User: A tryptophan beside a phenylalanine marks a loop of the target, an FeS cluster biogenesis domain-containing protein. The binder is an antibody Fv, numbered sequentially along each chain.

Target: MIADNIIIMMCITDEATGIIQEMQKEMTPDLYLTLFSGGVGCGAPVIKLEMKPALEDDIIENISGFEIRIRPAIMKFLPDAEILVEDTFWGKKLKVKTVYGCR

Starting binder: VH: QVQLLQSGAELVRPGSSVKISCKASGYTSALSNTHWVKQRPGQGLEWIGQIENLFGTAHYNGNFRDKATLTADKSSSTAYMHLSSLTSEDSAVYFCARTFFLPKPTLYWGQGTLVTVSA VL: DIQMTQSPASLSVSVGETVTITCRASENIDDELIWYQQKQGKSPQLLVYAADILADGVPSRFSGSGSGTQYSLKINSLQSEDFGSYYCQHYYTYPYTFGAGTKLEIK

Reply: The structures and binding effects here all come from prediction, not measurement. Both antibody chains initially surround the target's Phe89 and Trp90, while heavy-chain loops also meet the helix bearing target Ile19, Glu22 and Glu26. Each round alters the template, the best design so far.

User: Is heavy-chain phenylalanine 100 to valine likely to make the binder stickier?

Reply: No, likely unchanged. Either residue only grazes target Trp90, so the ring seems dispensable. The template stays.

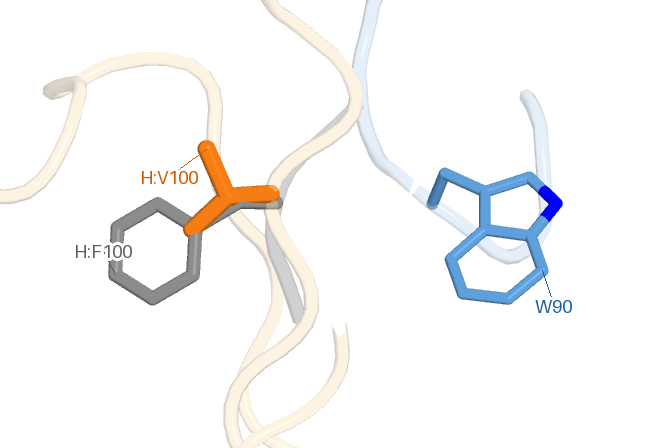
Heavy-chain phenylalanine 100 to valine near Trp90, with old side chains gray, new ones orange and target residues blue. These views use one predicted model apiece and draw its polar contacts as dashes; some don't hold up in repeat predictions, and the text doesn't count them.

User: How do heavy-chain histidine 35 to phenylalanine and leucine 54 to arginine, with light-chain isoleucine 34 to phenylalanine, alter the interaction?

Reply: It is predicted to diminish greatly, with no reliable placement of the binder. Heavy-chain His35 and light-chain Ile34 flank target Phe89, and heavy-chain Leu54 meets target Glu22. The new rings may crowd Phe89, and phenylalanine cannot replace histidine's hydrogen bond to its backbone.

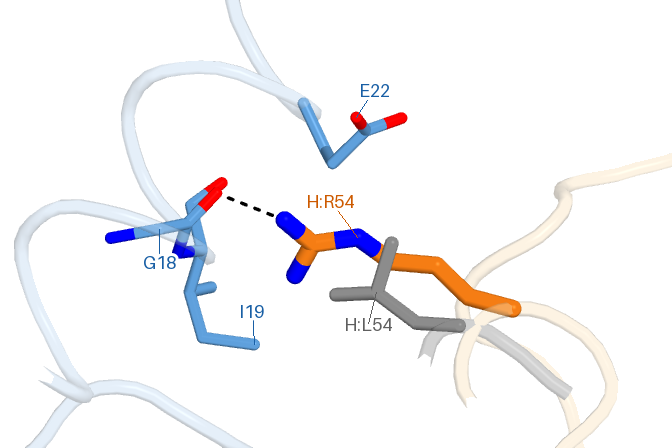
Heavy-chain leucine 54 to arginine near target Gly18, Ile19 and Glu22.

User: Do heavy-chain phenylalanine 101 to leucine and leucine 107 to glutamine, with light-chain tyrosine 91 to valine, help it stick?

Reply: Yes, predicted binding improves, making this the template. Heavy-chain Leu101 adds target Gly91 to its contacts with Trp90 and Lys93. Heavy-chain Gln107 eases off the aromatic pair, and light-chain Val91 keeps only Phe89, while light-chain Leu46 gains Trp90. No single change can be credited.

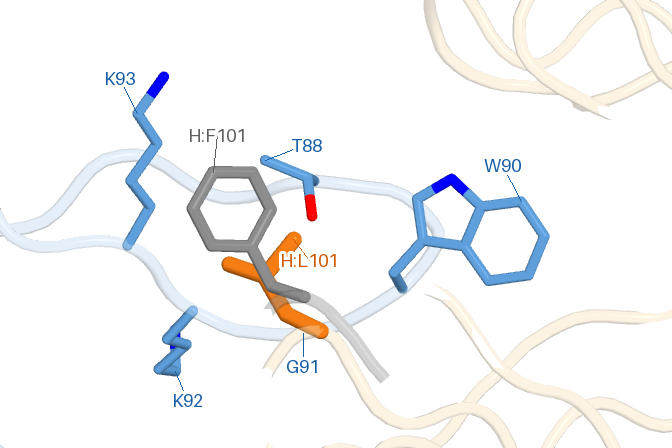
Heavy-chain phenylalanine 101 to leucine near target Trp90, Gly91 and Lys93.

User: Would it bind better or worse after heavy-chain glutamate 52 to aspartate?

Reply: Better, by prediction, and the change is kept. Glutamate forms a salt bridge with target Lys92 but lies near the acidic Glu15 and Asp87. The shorter aspartate still touches Lys92, here without the bridge, and probably gains by escaping that repulsion.

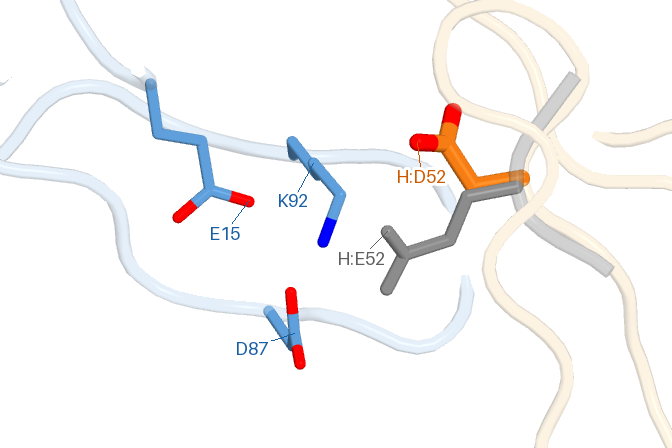
Heavy-chain glutamate 52 to aspartate near target Glu15, Asp87 and Lys92.

User: Are heavy-chain phenylalanine 100 to leucine and leucine 101 to proline, with light-chain aspartate 31 to glycine, beneficial?

Reply: No, they are computed to be detrimental. Heavy-chain Pro101 adds target Gly91, but heavy-chain Leu31 leaves Glu22 and Phe55 leaves Gly18, suggesting a looser hold on the helix. Neither light-chain residue makes steady contact.

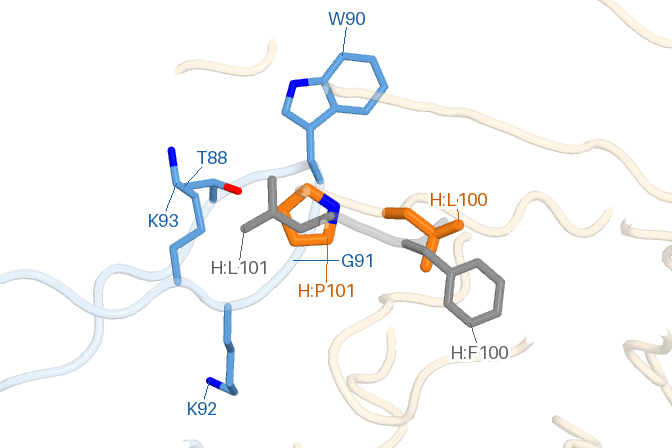
Heavy-chain phenylalanine 100 to leucine and leucine 101 to proline near target Trp90 and Gly91.

User: Are heavy-chain phenylalanine 100 to glutamate, leucine 101 to proline and threonine 106 to arginine likely to make it stickier?

Reply: No, likely less sticky. Heavy-chain position 100 retains its backbone hydrogen bond to target Trp90, which position 106 still only brushes. Pro101 again reaches Gly91, but heavy-chain Phe55 loses the helix's Gly18 and Ile19, a possible cause.

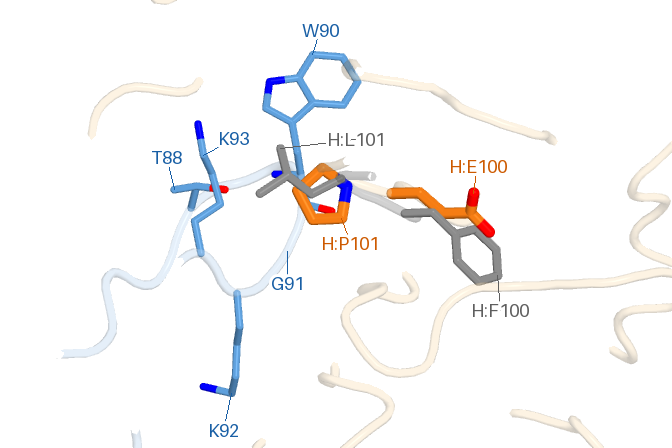
Heavy-chain phenylalanine 100 to glutamate and leucine 101 to proline near target Trp90 and Gly91.

User: What about heavy-chain leucine 31 to isoleucine, phenylalanine 100 to leucine and leucine 101 to proline?

Reply: The modelled interaction is enhanced, and this becomes the template. Heavy-chain Ile31 keeps leucine's contacts with target Ile19, Glu22 and Met23, Pro101 adds Gly91, and Ala30's backbone gains a hydrogen bond to Glu26. Isoleucine may let the binder accommodate proline without releasing the helix.

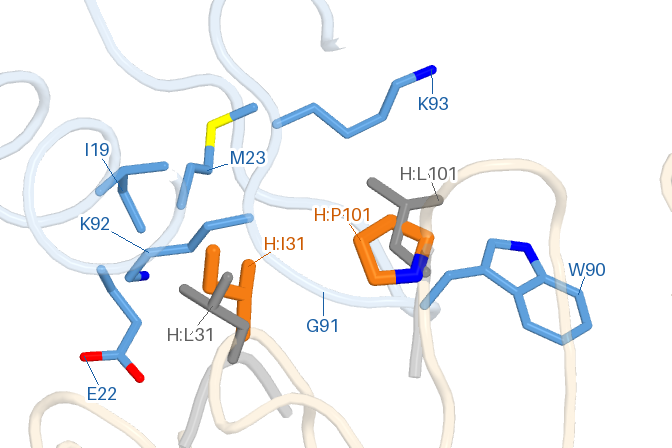
Heavy-chain leucine 31 to isoleucine and leucine 101 to proline near target Ile19, Met23 and Trp90.

User: Do heavy-chain leucine 54 to valine and proline 101 to lysine, with light-chain tyrosine 96 to isoleucine, improve binding?

Reply: No, predicted binding worsens. Heavy-chain Val54 and light-chain Ile96 retain their partners, but heavy-chain Lys101 loses target Gly91 and Lys93, perhaps through charge repulsion. Despite new hydrogen bonds elsewhere, the salt bridge the template now shows between heavy-chain Asp52 and target Lys92 disappears.

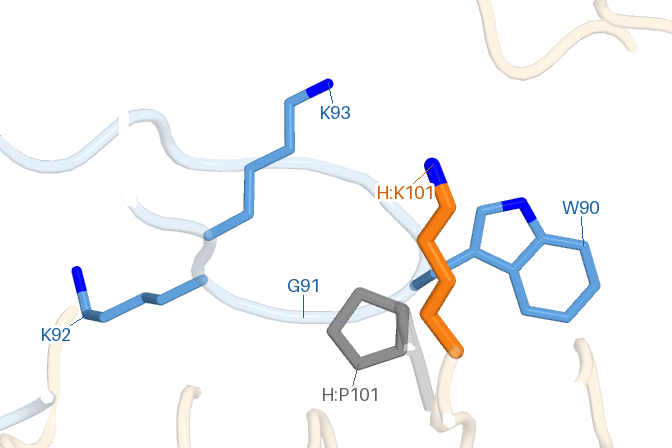
Heavy-chain proline 101 to lysine near target Trp90, Gly91 and Lys93.

User: Better or worse after heavy-chain isoleucine 31 to threonine and proline 105 to isoleucine, with light-chain isoleucine 34 to arginine?

Reply: Far worse, the prediction says, with no trustworthy pose. Threonine offers the target's helix less nonpolar surface, heavy-chain position 105 borders target Trp90, and arginine may bury a charge against Phe89 and Trp90. Any could be responsible.

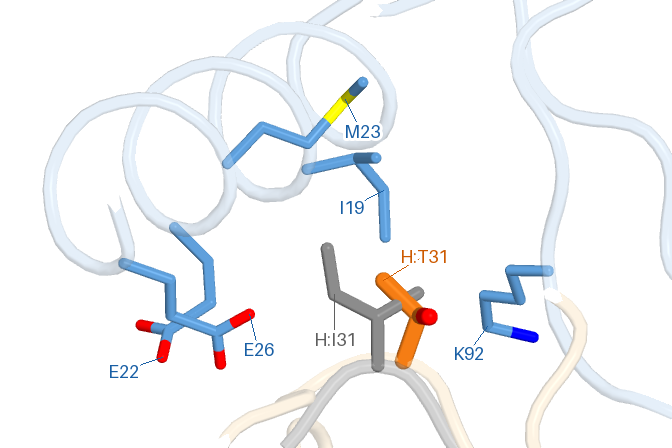
Heavy-chain isoleucine 31 to threonine, overlaid on the template's pose, near target Ile19, Glu22 and Met23.

User: Is light-chain tyrosine 49 to phenylalanine beneficial?

Reply: No, it is predicted to be inconsequential. Both rings rest against target Trp90, so the hydroxyl apparently adds little. The template keeps tyrosine.

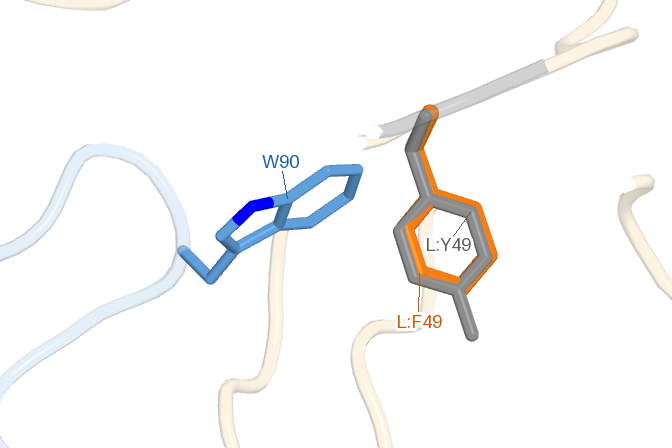
Light-chain tyrosine 49 to phenylalanine beside target Trp90.

User: Are heavy-chain tyrosine 27 to arginine, with light-chain tyrosine 49 to proline and tyrosine 96 to tryptophan, likely to make it stickier?

Reply: No, likely less sticky. Heavy-chain Arg27 loses tyrosine's hydrogen bond to the backbone of target Glu26. Light-chain Pro49 and Trp96 still touch target Trp90 and Phe89 respectively, though perhaps with a poorer fit.

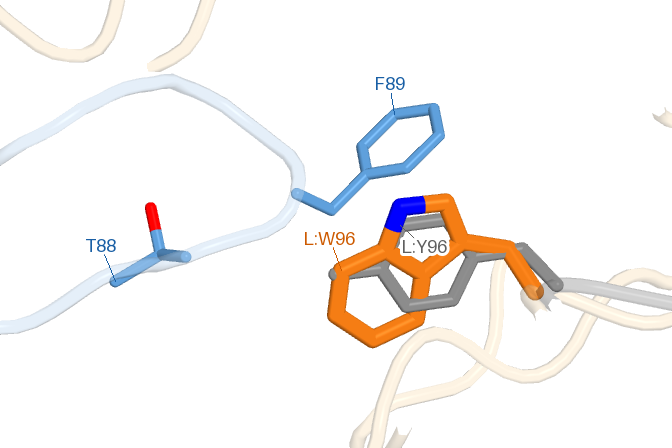
Light-chain tyrosine 96 to tryptophan near target Thr88 and Phe89.

User: How does heavy-chain leucine 54 to proline alter the interaction?

Reply: The computed interaction is diminished. Proline keeps target Glu22 and adds Ile19, but heavy-chain Asp52 now sits near target Asp87. Proline's rigid backbone may reshape the loop, bringing like charges together.

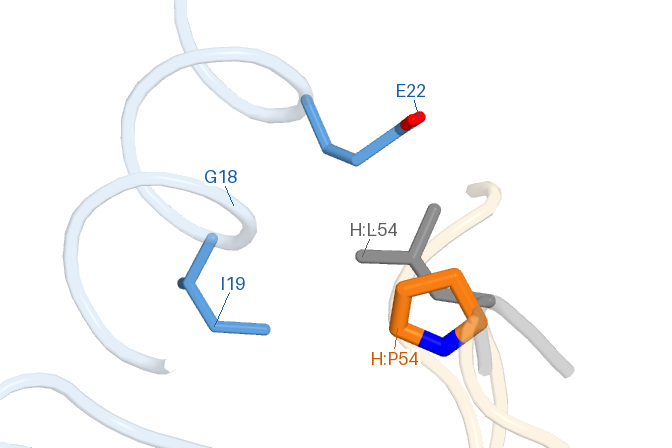
Heavy-chain leucine 54 to proline near target Ile19 and Glu22.

User: Do heavy-chain alanine 30 to glycine and aspartate 52 to threonine, with light-chain tyrosine 49 to phenylalanine, help it stick?

Reply: No, predicted binding is much worse. Heavy-chain Gly30 loses target Glu22 and Glu26, neighbouring helix contacts fade, and neutral Thr52 cannot form a salt bridge with target Lys92. The light-chain change is neutral alone, which implicates the heavy-chain pair.

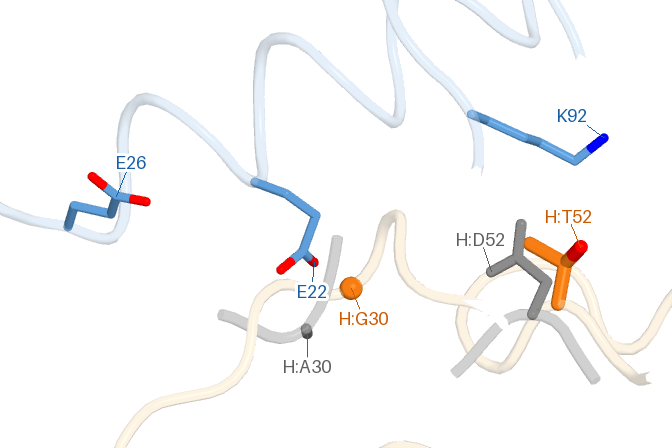
Heavy-chain alanine 30 to glycine and aspartate 52 to threonine near target Glu22, Glu26 and Lys92.

User: Better or worse after heavy-chain serine 29 to arginine, asparagine 33 to valine and threonine 99 to phenylalanine?

Reply: Worse, as modelled. Heavy-chain Arg29 turns a hydrogen bond with target Glu26 into a salt bridge, but Val33 and Phe99 trade hydrogen bonds to the backbone of target Thr88, Phe89 and Trp90 for nonpolar contact. That loop probably needs polar partners.

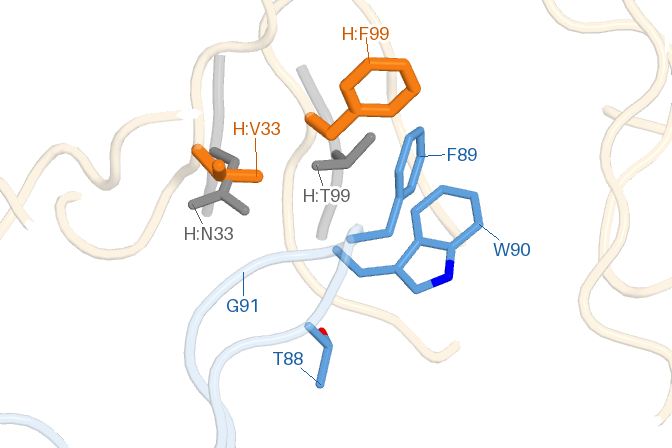
Heavy-chain asparagine 33 to valine and threonine 99 to phenylalanine near target Thr88, Phe89 and Trp90.

User: Is returning heavy-chain isoleucine 31 to leucine beneficial?

Reply: No, it is predicted to be strongly detrimental. Leucine keeps target Ile19 but loses Glu22 and Met23, and its backbone bonds to Lys92. This isolates isoleucine's contribution: its branch near the backbone seems to seat the loop against the helix in this template.

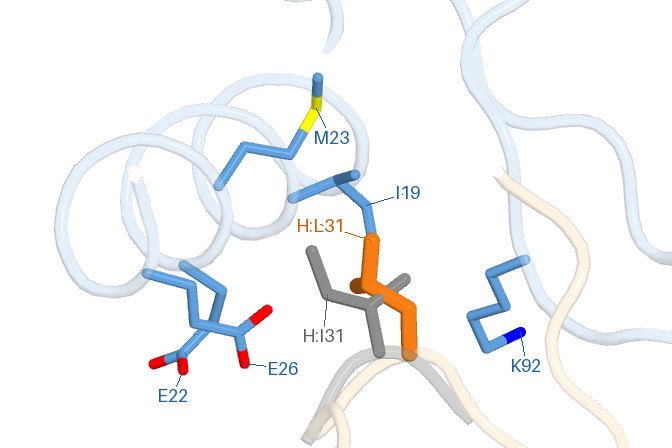
Heavy-chain isoleucine 31 to leucine near target Ile19, Glu22, Met23 and Lys92.

User: Is returning light-chain valine 91 to tyrosine likely to make it stickier?

Reply: No, likely unchanged. Tyrosine touches target Trp90 as well as Phe89, yet the extra contact brings no evident gain. Valine stays.

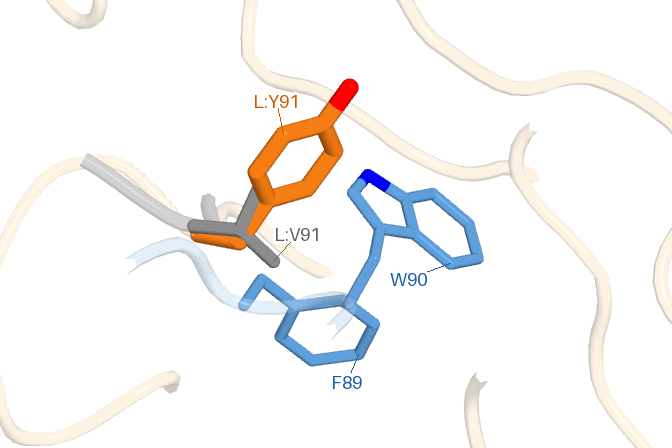
Light-chain valine 91 to tyrosine beside target Phe89 and Trp90.

User: How do heavy-chain phenylalanine 55 to methionine, threonine 99 to leucine and glutamine 107 to lysine alter the interaction?

Reply: It is predicted to diminish sharply, leaving the pose uncertain. The changes remove a ring from the target's helix and a hydroxyl from beside its loop backbone, and add a charge near Phe89 and Trp90. Their effects cannot be separated.

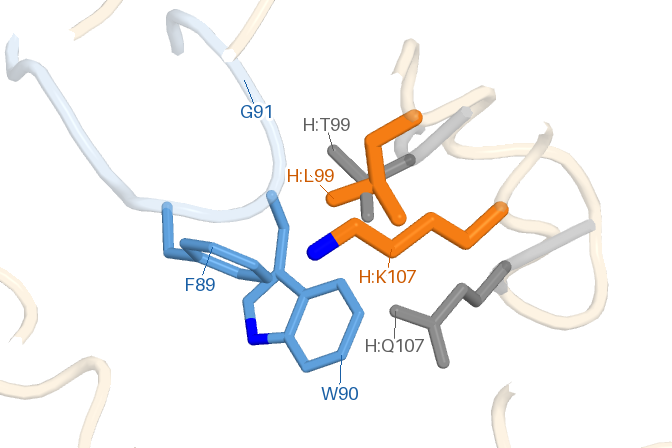
Heavy-chain threonine 99 to leucine and glutamine 107 to lysine near target Phe89 and Trp90.

User: Do heavy-chain tyrosine 27 to asparagine, asparagine 33 to tyrosine and proline 105 to valine improve binding?

Reply: No, predicted binding worsens. Heavy-chain Asn27 loses target Glu26, while Val105 keeps Trp90. Heavy-chain Tyr33 bonds to target Asp87 and Lys92 instead of the Thr88 and Phe89 backbone, possibly displacing heavy-chain Asp52, which loses its packing against Lys92.

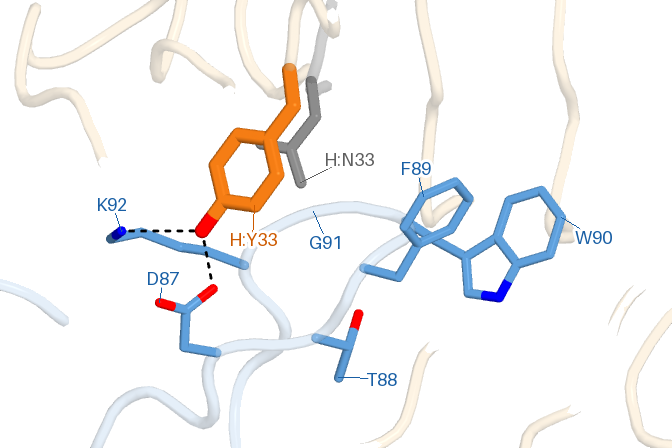
Heavy-chain asparagine 33 to tyrosine near target Asp87, Phe89 and Lys92.

User: Which design is best overall, and what does this target want?

Reply: The template from round seven is predicted to bind far better than the start, with a confident interface. It carries heavy-chain Ile31, Asp52, Leu100, Pro101 and Gln107, plus light-chain Val91.

Final binder: VH: QVQLLQSGAELVRPGSSVKISCKASGYTSAISNTHWVKQRPGQGLEWIGQIDNLFGTAHYNGNFRDKATLTADKSSSTAYMHLSSLTSEDSAVYFCARTLPLPKPTQYWGQGTLVTVSA VL: DIQMTQSPASLSVSVGETVTITCRASENIDDELIWYQQKQGKSPQLLVYAADILADGVPSRFSGSGSGTQYSLKINSLQSEDFGSYYCQHVYTYPYTFGAGTKLEIK

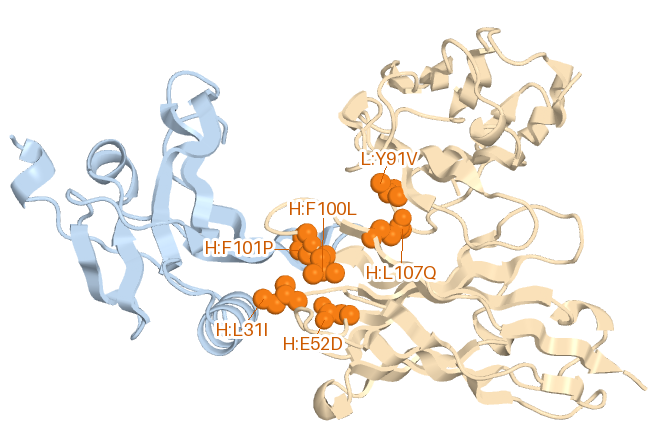
The final complex, target pale blue and binder pale orange, with side chains differing from the start as orange spheres.

The predictions favor nonpolar surroundings for target Phe89 and Trp90, supplied by light-chain Ile34, Leu46, Tyr49 and Tyr96 and heavy-chain Pro101 and Pro105. Compact polar heavy-chain Asn33, His35 and Thr99 bond to that loop's backbone, though they are varied only in combinations.

Along the target's helix, they favor heavy-chain isoleucine at 31 and retaining Leu54 and Phe55, with Tyr27, Ser29 and Ala30 bonding to target Glu26. Target Lys92 suits a short acid at heavy-chain 52, clear of Glu15 and Asp87. Heavy-chain 100 and light-chain 91 tolerate different nonpolar sizes, and light-chain 49 needs no hydroxyl.

In this template, avoid leucine at heavy-chain 31 and proline at 54. Less certainly, avoid crowding or charging the aromatic pair's pocket, or replacing its backbone hydrogen bonds with bulk.